The starting design was a nanobody that sat against its target, a nuclear transport factor 2 family protein from Pseudomonadota, mainly through its CDR3 loop, with support from CDR2.

Target sequence: MSQQAIVEIHSQLQKYFDALYFCDVSKLNDVFHPDAIYINATDKPILKLDMQTYFAMVSQRISPASKHEARQDKIMSIHLLNDQLAVAHVECAISPKYFYDALTFVFDHGEWKIMAKVFQYQLQTD

Starting nanobody sequence: QWQLVESGGGLVQAGGSLRLSCTASGFTARIIIMAWYRQTAGNEREWVAFILTSGFTKYAKSVKGRFTISRDNAKNTVYLQMNSLKPEDTAVYYCATLTDEDDSDPPDIYWGQGTPVTVSS

A model of the two together, with the target as the first chain:
Amino acid sequence: MSQQAIVEIHSQLQKYFDALYFCDVSKLNDVFHPDAIYINATDKPILKLDMQTYFAMVSQRISPASKHEARQDKIMSIHLLNDQLAVAHVECAISPKYFYDALTFVFDHGEWKIMAKVFQYQLQTD
Amino acid sequence: QWQLVESGGGLVQAGGSLRLSCTASGFTARIIIMAWYRQTAGNEREWVAFILTSGFTKYAKSVKGRFTISRDNAKNTVYLQMNSLKPEDTAVYYCATLTDEDDSDPPDIYWGQGTPVTVSS
């Protein structure tokens, strides 16, 4: 029942983390719904981006992988609301920032896709 | 000290054209995206167009085919050519830049002061 959905979302989350670590826009396209939203909730005013702008940003970044950064990926929780909707809370690092993501997943055309990325970050010291 | 200076706004009749410009100066980090937003009274700023350093552009549906964004990387200047203007295009137009300070999400974003555009019918 919901065990398969959790496994599939976990797999999508691993692809999400890899996409950010390697700045791999192809993987981002695979895990994000094309109509998804990106919201930076740390800085003011709150910045909302569409996927095209977000992916363009990532495509121009020097990746954490190329800088040999240590990975700090964590899945804190995956909550199924039903067979169509879930929320994952995850954390990861892109130096010098540490991110707290709330990822809303929808089941669309047989796949779990991120429909909203709402996050905060803090600067890492040391 | 960084600055974003917009110019080119004004009053124009429907069907007319305006060209906005925005010059960035004093940025220490590399500017990776330059964009135009607009805001009408009582509403949030809405995205209009962006351009990457590569020259890739994207437009909001409401302006596609009528507006053209371009940039002169040597002058750190972005332009918005606005043609076939409609009364609905009346807004304060804001230049924005996204900079690559540390290759991390999110980018730093900077806003200009805005340049008013009024399109009369």

All structures here were computed rather than measured, so every effect on binding should be read as a prediction.

In CDR2, binder F50 rested on target T53, and binder L52 on target Q60. In CDR3, L98 and P107 lay against target M57, while P106 met target N40, K97, F99, F119 and Y121. The rest of the contact came from a polar stretch of CDR3. Binder D102 formed a salt bridge with target K97, D103 hydrogen-bonded to the backbone of target I62, S104 touched target I94 and hydrogen-bonded to K97, and D105 paired with target R61 and K117.

The first variant combined D103F and D105L, and its predicted affinity was lower than that of the starting design. Both mutations replaced a carboxylate with a hydrophobic group, which could keep neither the hydrogen bond to target I62 nor the salt bridges to R61 and K117. The variant could not be placed reliably, and the two effects were not separable.

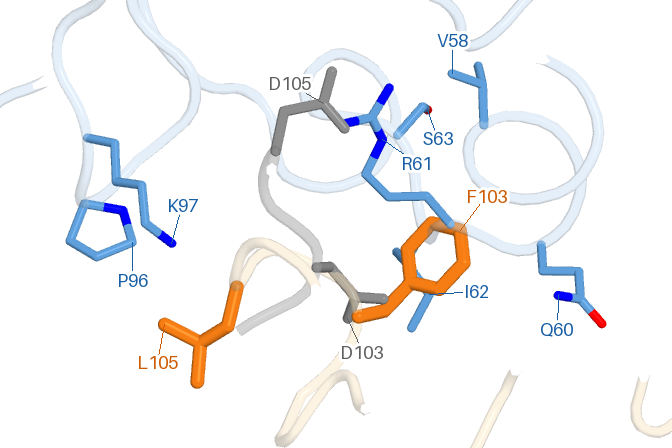
D103F and D105L are laid onto the earlier pose near target R61, I62 and K97, with old side chains gray, new ones orange and target residues blue. Here and below, any dashes link polar atoms that lie close in one sampled model; the text counts only contacts that most of the models share.

With D103G alone, the modelled interface deteriorated. Glycine has no side chain to lie against target R61 and I62 or accept a hydrogen bond from the I62 backbone. That loss is a plausible cause, although no dependable pose was available to confirm it.

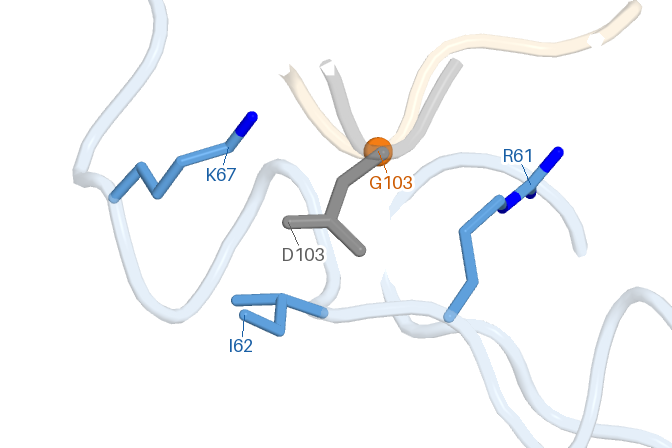
D103G is shown beside target R61, I62 and K67.

The D105Q variant was predicted to bind more weakly than the starting design. Glutamine remains polar, but it is longer than aspartate and lacks the charge that paired with target R61 and K117. Its own contacts were uncertain, but the result suggests that polarity alone is insufficient here.

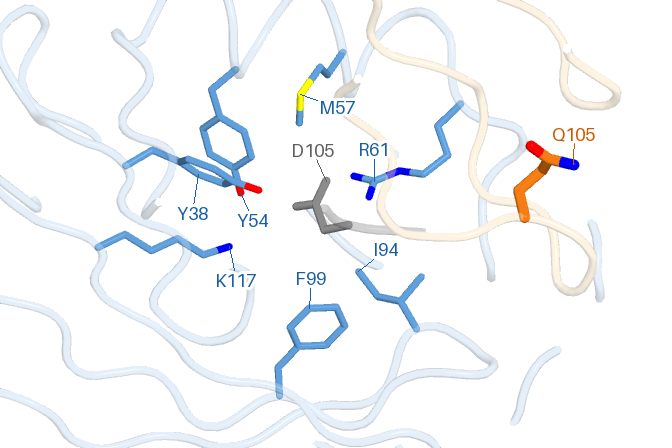
D105Q is overlaid on the earlier pose among target Y54, R61, F99 and K117.

Together, S104P and D105G were computed to be unfavorable. Proline removed the hydroxyl that bonded to target K97 and restricted the backbone, while glycine removed the charge facing target R61 and K117. Either could have been responsible, and the variant had no well-defined placement.

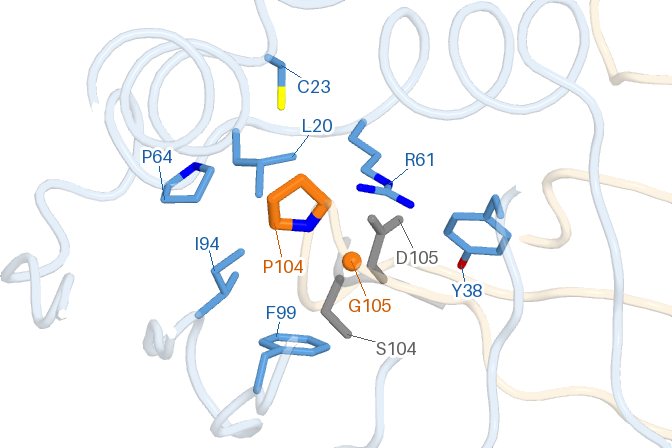
S104P and D105G appear with target Y38, R61, I94 and F99.

In CDR2, L52F gave a much higher predicted affinity. Leucine had touched target Q60, whereas phenylalanine lay across T53, A56 and M57 on the same target helix. A broad ring probably covers these methyl groups and the methionine better than leucine can. Elsewhere, binder I32 gained contact with target M57, binder F56 reached target Q52, and binder D103 formed a salt bridge with target K67. L52F was carried forward in what became the best design so far.

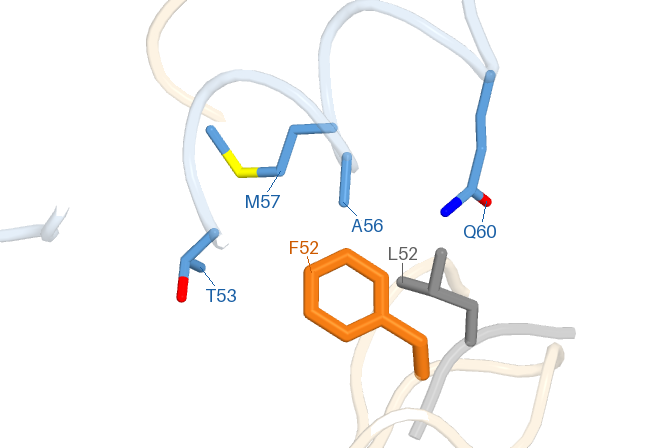
L52F is shown against target T53, A56, M57 and Q60.

When L98Y and P107G were added to this design, the modelled interface deteriorated sharply. Binder L98 had only grazed target L47, while P107 had rested on both L47 and M57 of the target. Glycine gives up proline's nonpolar ring and rigidity, and tyrosine needs more room than leucine, but without a trustworthy pose neither could be singled out.

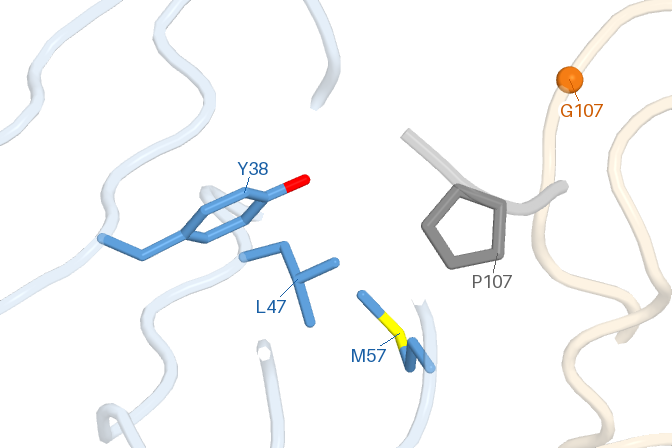
P107G is superimposed on the earlier pose beside target Y38, L47 and M57.

A variant carrying F52T and P107W was predicted to bind far more weakly than the best design so far. Both original residues had touched target M57. Threonine is probably too small to cover the helix as phenylalanine did, and tryptophan may not fit the space that proline occupied. The new contacts could not be established.

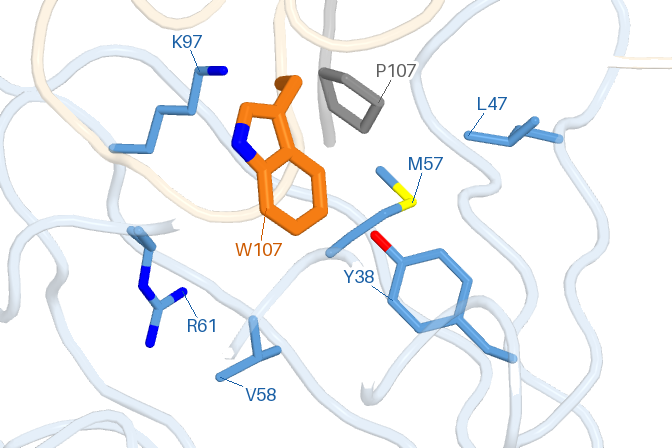
P107W is drawn with target Y38, L47, M57 and R61.

D103G was then tried in the presence of F52, and predicted affinity was lower. Aspartate had bonded to the backbone of target I62 and paired with K67, whereas glycine only skimmed this region. Its neighbors shifted too: binder D102 lost target P96 and K97, and binder S104 lost target I94. New contacts, including a backbone hydrogen bond between binder D102 and target K67, apparently did not compensate.

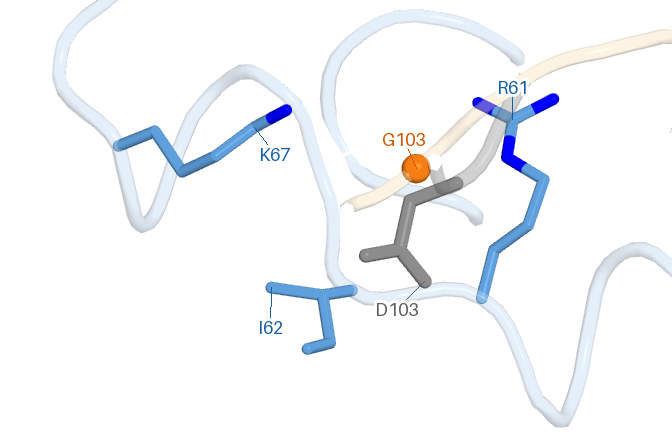
Target R61, I62 and K67 are shown around the D103G mutation.

S104L was computed to be strongly unfavorable. Serine had fitted against target I94 while hydrogen-bonding to K97. Leucine might seem a natural partner for isoleucine, but it lacks the hydroxyl and is considerably larger. Crowding is a reasonable inference, though the variant gave no reliable structure of the complex.

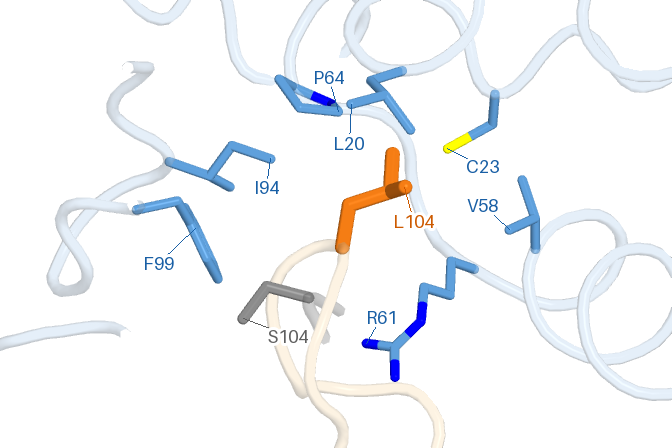
S104L is shown among target R61, P64, I94 and F99.

Pairing I32F in CDR1 with D102V in CDR3 made predicted affinity much lower. Binder I32 had lain on target M57, and D102 had contacted target P96 and K97. Valine cannot maintain the salt bridge to that lysine, and phenylalanine changes the shape presented to the methionine. The binding geometry was unresolved, as was each mutation's share of the loss.

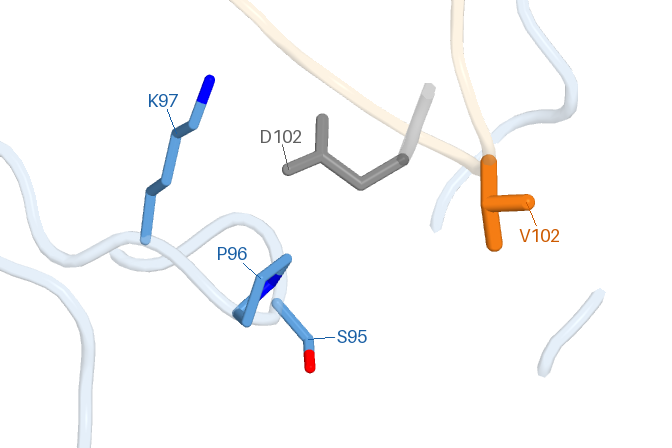
D102V appears next to target S95, P96 and K97.

With D103G and P106A together, the modelled interface improved greatly. Proline had touched target N40, F119 and Y121. Alanine gave up N40, kept both aromatic contacts and the backbone hydrogen bond to target K97, and also settled against K97 and F99. Binder G103 made only glancing contacts. Farther away, binder Y37 reached target P45, binder T53 bonded to target Q60, and binder F56 met target A56, although binder S104 and D105 lost their hydrogen bonds to target K97.

Because D103G alone had been unfavorable on the same background, the gain depended on P106A, perhaps because a smaller, less constrained residue let the loop seat differently. Whether alanine needed the glycine was not tested. Both mutations joined L52F in the best design so far.

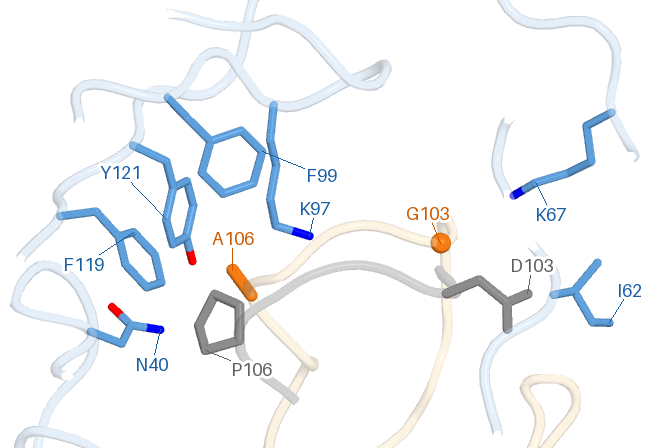
D103G and P106A are shown with target I62, K67, K97, F99, F119 and Y121.

On this background, the K58Y variant was predicted to bind much more weakly. Binder K58, in CDR2, had formed a salt bridge with target D50 and a hydrogen bond with target Q52. Tyrosine cannot supply the positive charge, which is a likely explanation, although its position could not be modelled with confidence.

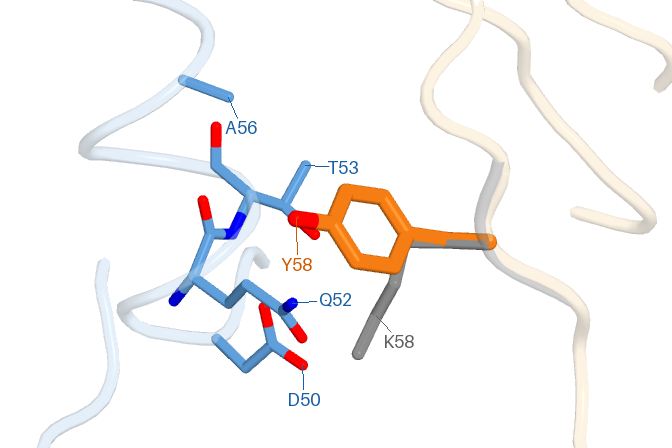
K58Y is placed on the earlier pose near target D50, Q52, T53 and A56.

Introducing D100W along with the reversion G103D was computed to be highly unfavorable. Binder D100 had touched target R61 and hydrogen-bonded to the backbone of I62; tryptophan lay on target M57 and R61 without that bond. The restored D103 regained its links to target I62 and K67, but binder I32 lost target M57 and binder T53 lost target Q60. Local gains may thus have come at the expense of the other loops.

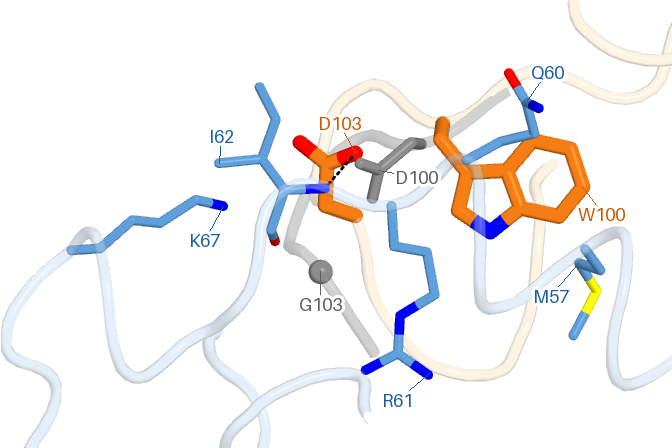
D100W and G103D are drawn beside target M57, R61, I62 and K67.

D100F by itself led to lower predicted affinity than that of the best design so far. Like tryptophan, phenylalanine exchanged the hydrogen bond to target I62 for contact with M57, and again binder I32 lost that methionine and binder T53 lost target Q60. The repeated pattern suggests that a ring here both sacrifices a polar anchor and competes for a surface already covered.

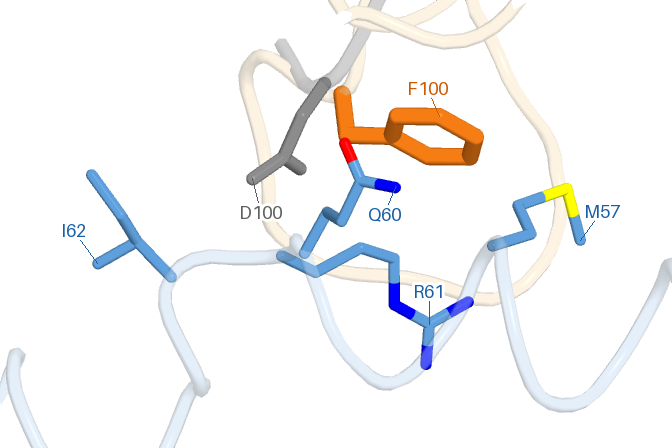
D100F is shown with target M57, Q60, R61 and I62.

The combination of I32Y and S104T caused the modelled interface to deteriorate severely. Tyrosine still touched target M57 and Q60, and threonine retained target R61, I94 and F99 while adding K97, so the direct contacts do not explain the result. The added bulk may have displaced CDR2, where binder F52 lost target M57, binder T53 lost target Q60, and binder F56 lost target A56.

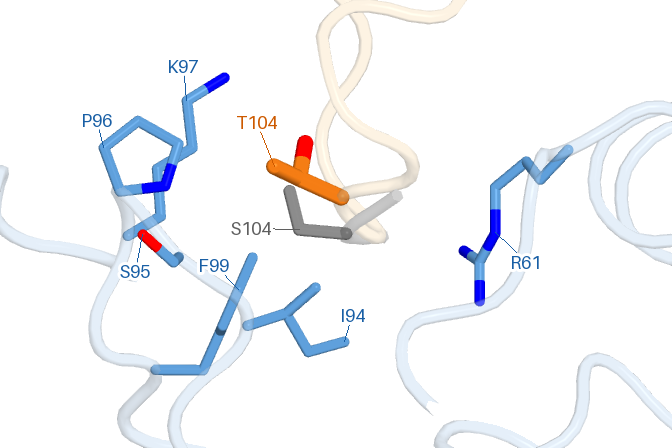
S104T appears among target R61, I94, K97 and F99.

For P107V, predicted affinity was far lower. Valine preserved proline's contacts with target L47 and M57 and even added a backbone hydrogen bond to target Y38. However, binder D108 now lay near the like charge of target D43, and binder Y37, F52 and T53 lost target P45, M57 and Q60, respectively. Proline probably contributes by shaping the loop as well as by its nonpolar surface.

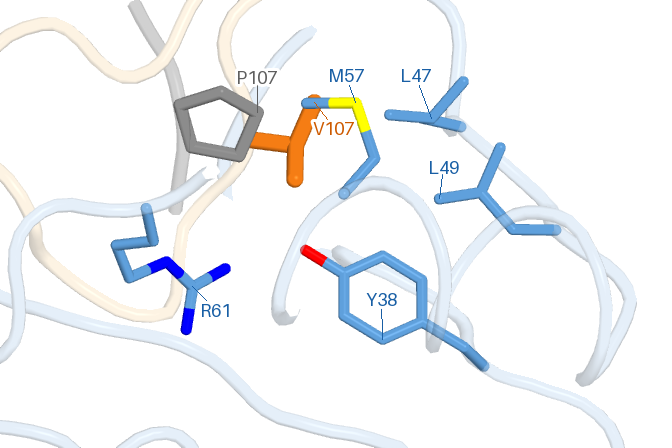
P107V is shown near target Y38, L47, L49 and M57.

The variant with K58G and D105N was predicted to bind far more weakly. Binder K58 had paired with target D50, while D105 had paired with target R61 and K117, hydrogen-bonded to Y54 and touched L20. Asparagine nearly matches aspartate in shape but is neutral, so both charged anchors were removed at once. No credible pose emerged, and the loss could not be divided between them.

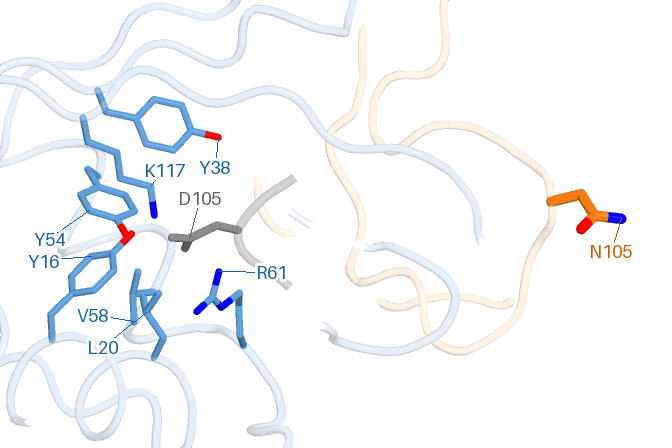
D105N is laid onto the earlier pose among target L20, Y38, Y54, R61 and K117.

I32Y with F52I was computed to be very unfavorable. At binder position 32, tyrosine kept target Q60 but lost M57. At position 52, isoleucine merely brushed target A56 and Q60, where phenylalanine had covered T53, A56 and M57. Both positions therefore let go of the methionine, which plausibly contributed, and binder F56 also lost target A56.

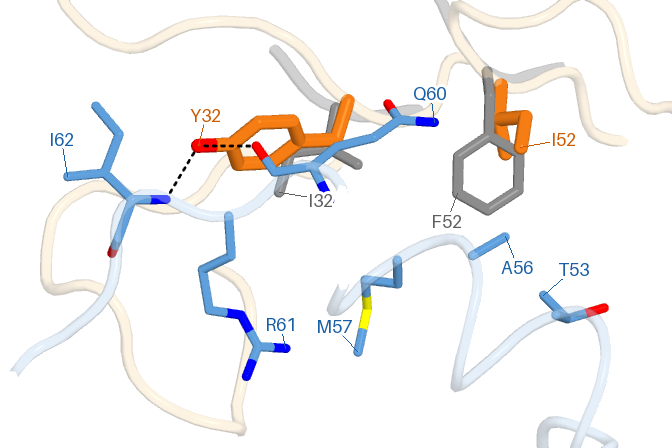
I32Y and F52I are drawn against target T53, A56, M57 and Q60.

The best design overall carried L52F, D103G and P106A, and was predicted to bind much more tightly than the starting design, with a confidently modelled interface.

Final nanobody sequence: QWQLVESGGGLVQAGGSLRLSCTASGFTARIIIMAWYRQTAGNEREWVAFIFTSGFTKYAKSVKGRFTISRDNAKNTVYLQMNSLKPEDTAVYYCATLTDEDGSDAPDIYWGQGTPVTVSS

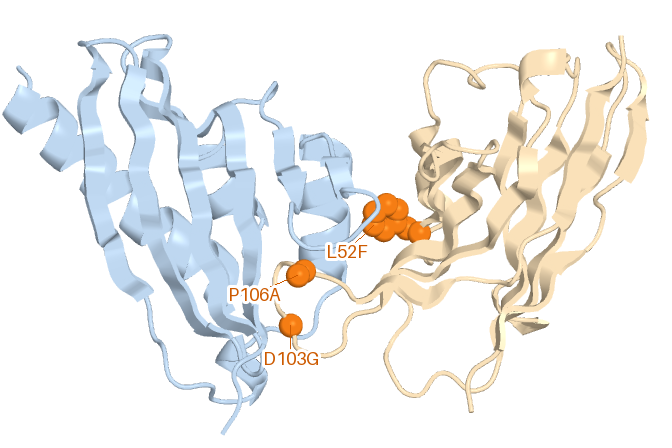
The whole final complex is shown with the target pale blue, the binder pale orange and the side chains that differ from the start as orange spheres.

The predictions favor a binder that covers the target helix at T53, A56 and M57 with well-fitted nonpolar groups: phenylalanine at binder position 52, supported by isoleucine at 32 and proline at 107. Against the target strands bearing I94, F99, F119 and Y121, they favor small residues, namely serine at 104 and alanine at 106. Glycine at 103 was favorable only in company with that alanine.

Around these contacts, the predictions favor complementary polar groups: aspartate at binder position 105 for target R61 and K117, lysine at 58 for target D50, and aspartate at 100 for the backbone of target I62. Aspartate at 102 pairs with target K97, although it was never changed alone. The changes to avoid are neutralizing these anchors, placing a ring at 100, enlarging 104 and replacing proline 107. Aromatic residues at 32 and smaller ones at 52 also look unpromising, though the former were tried only alongside other mutations.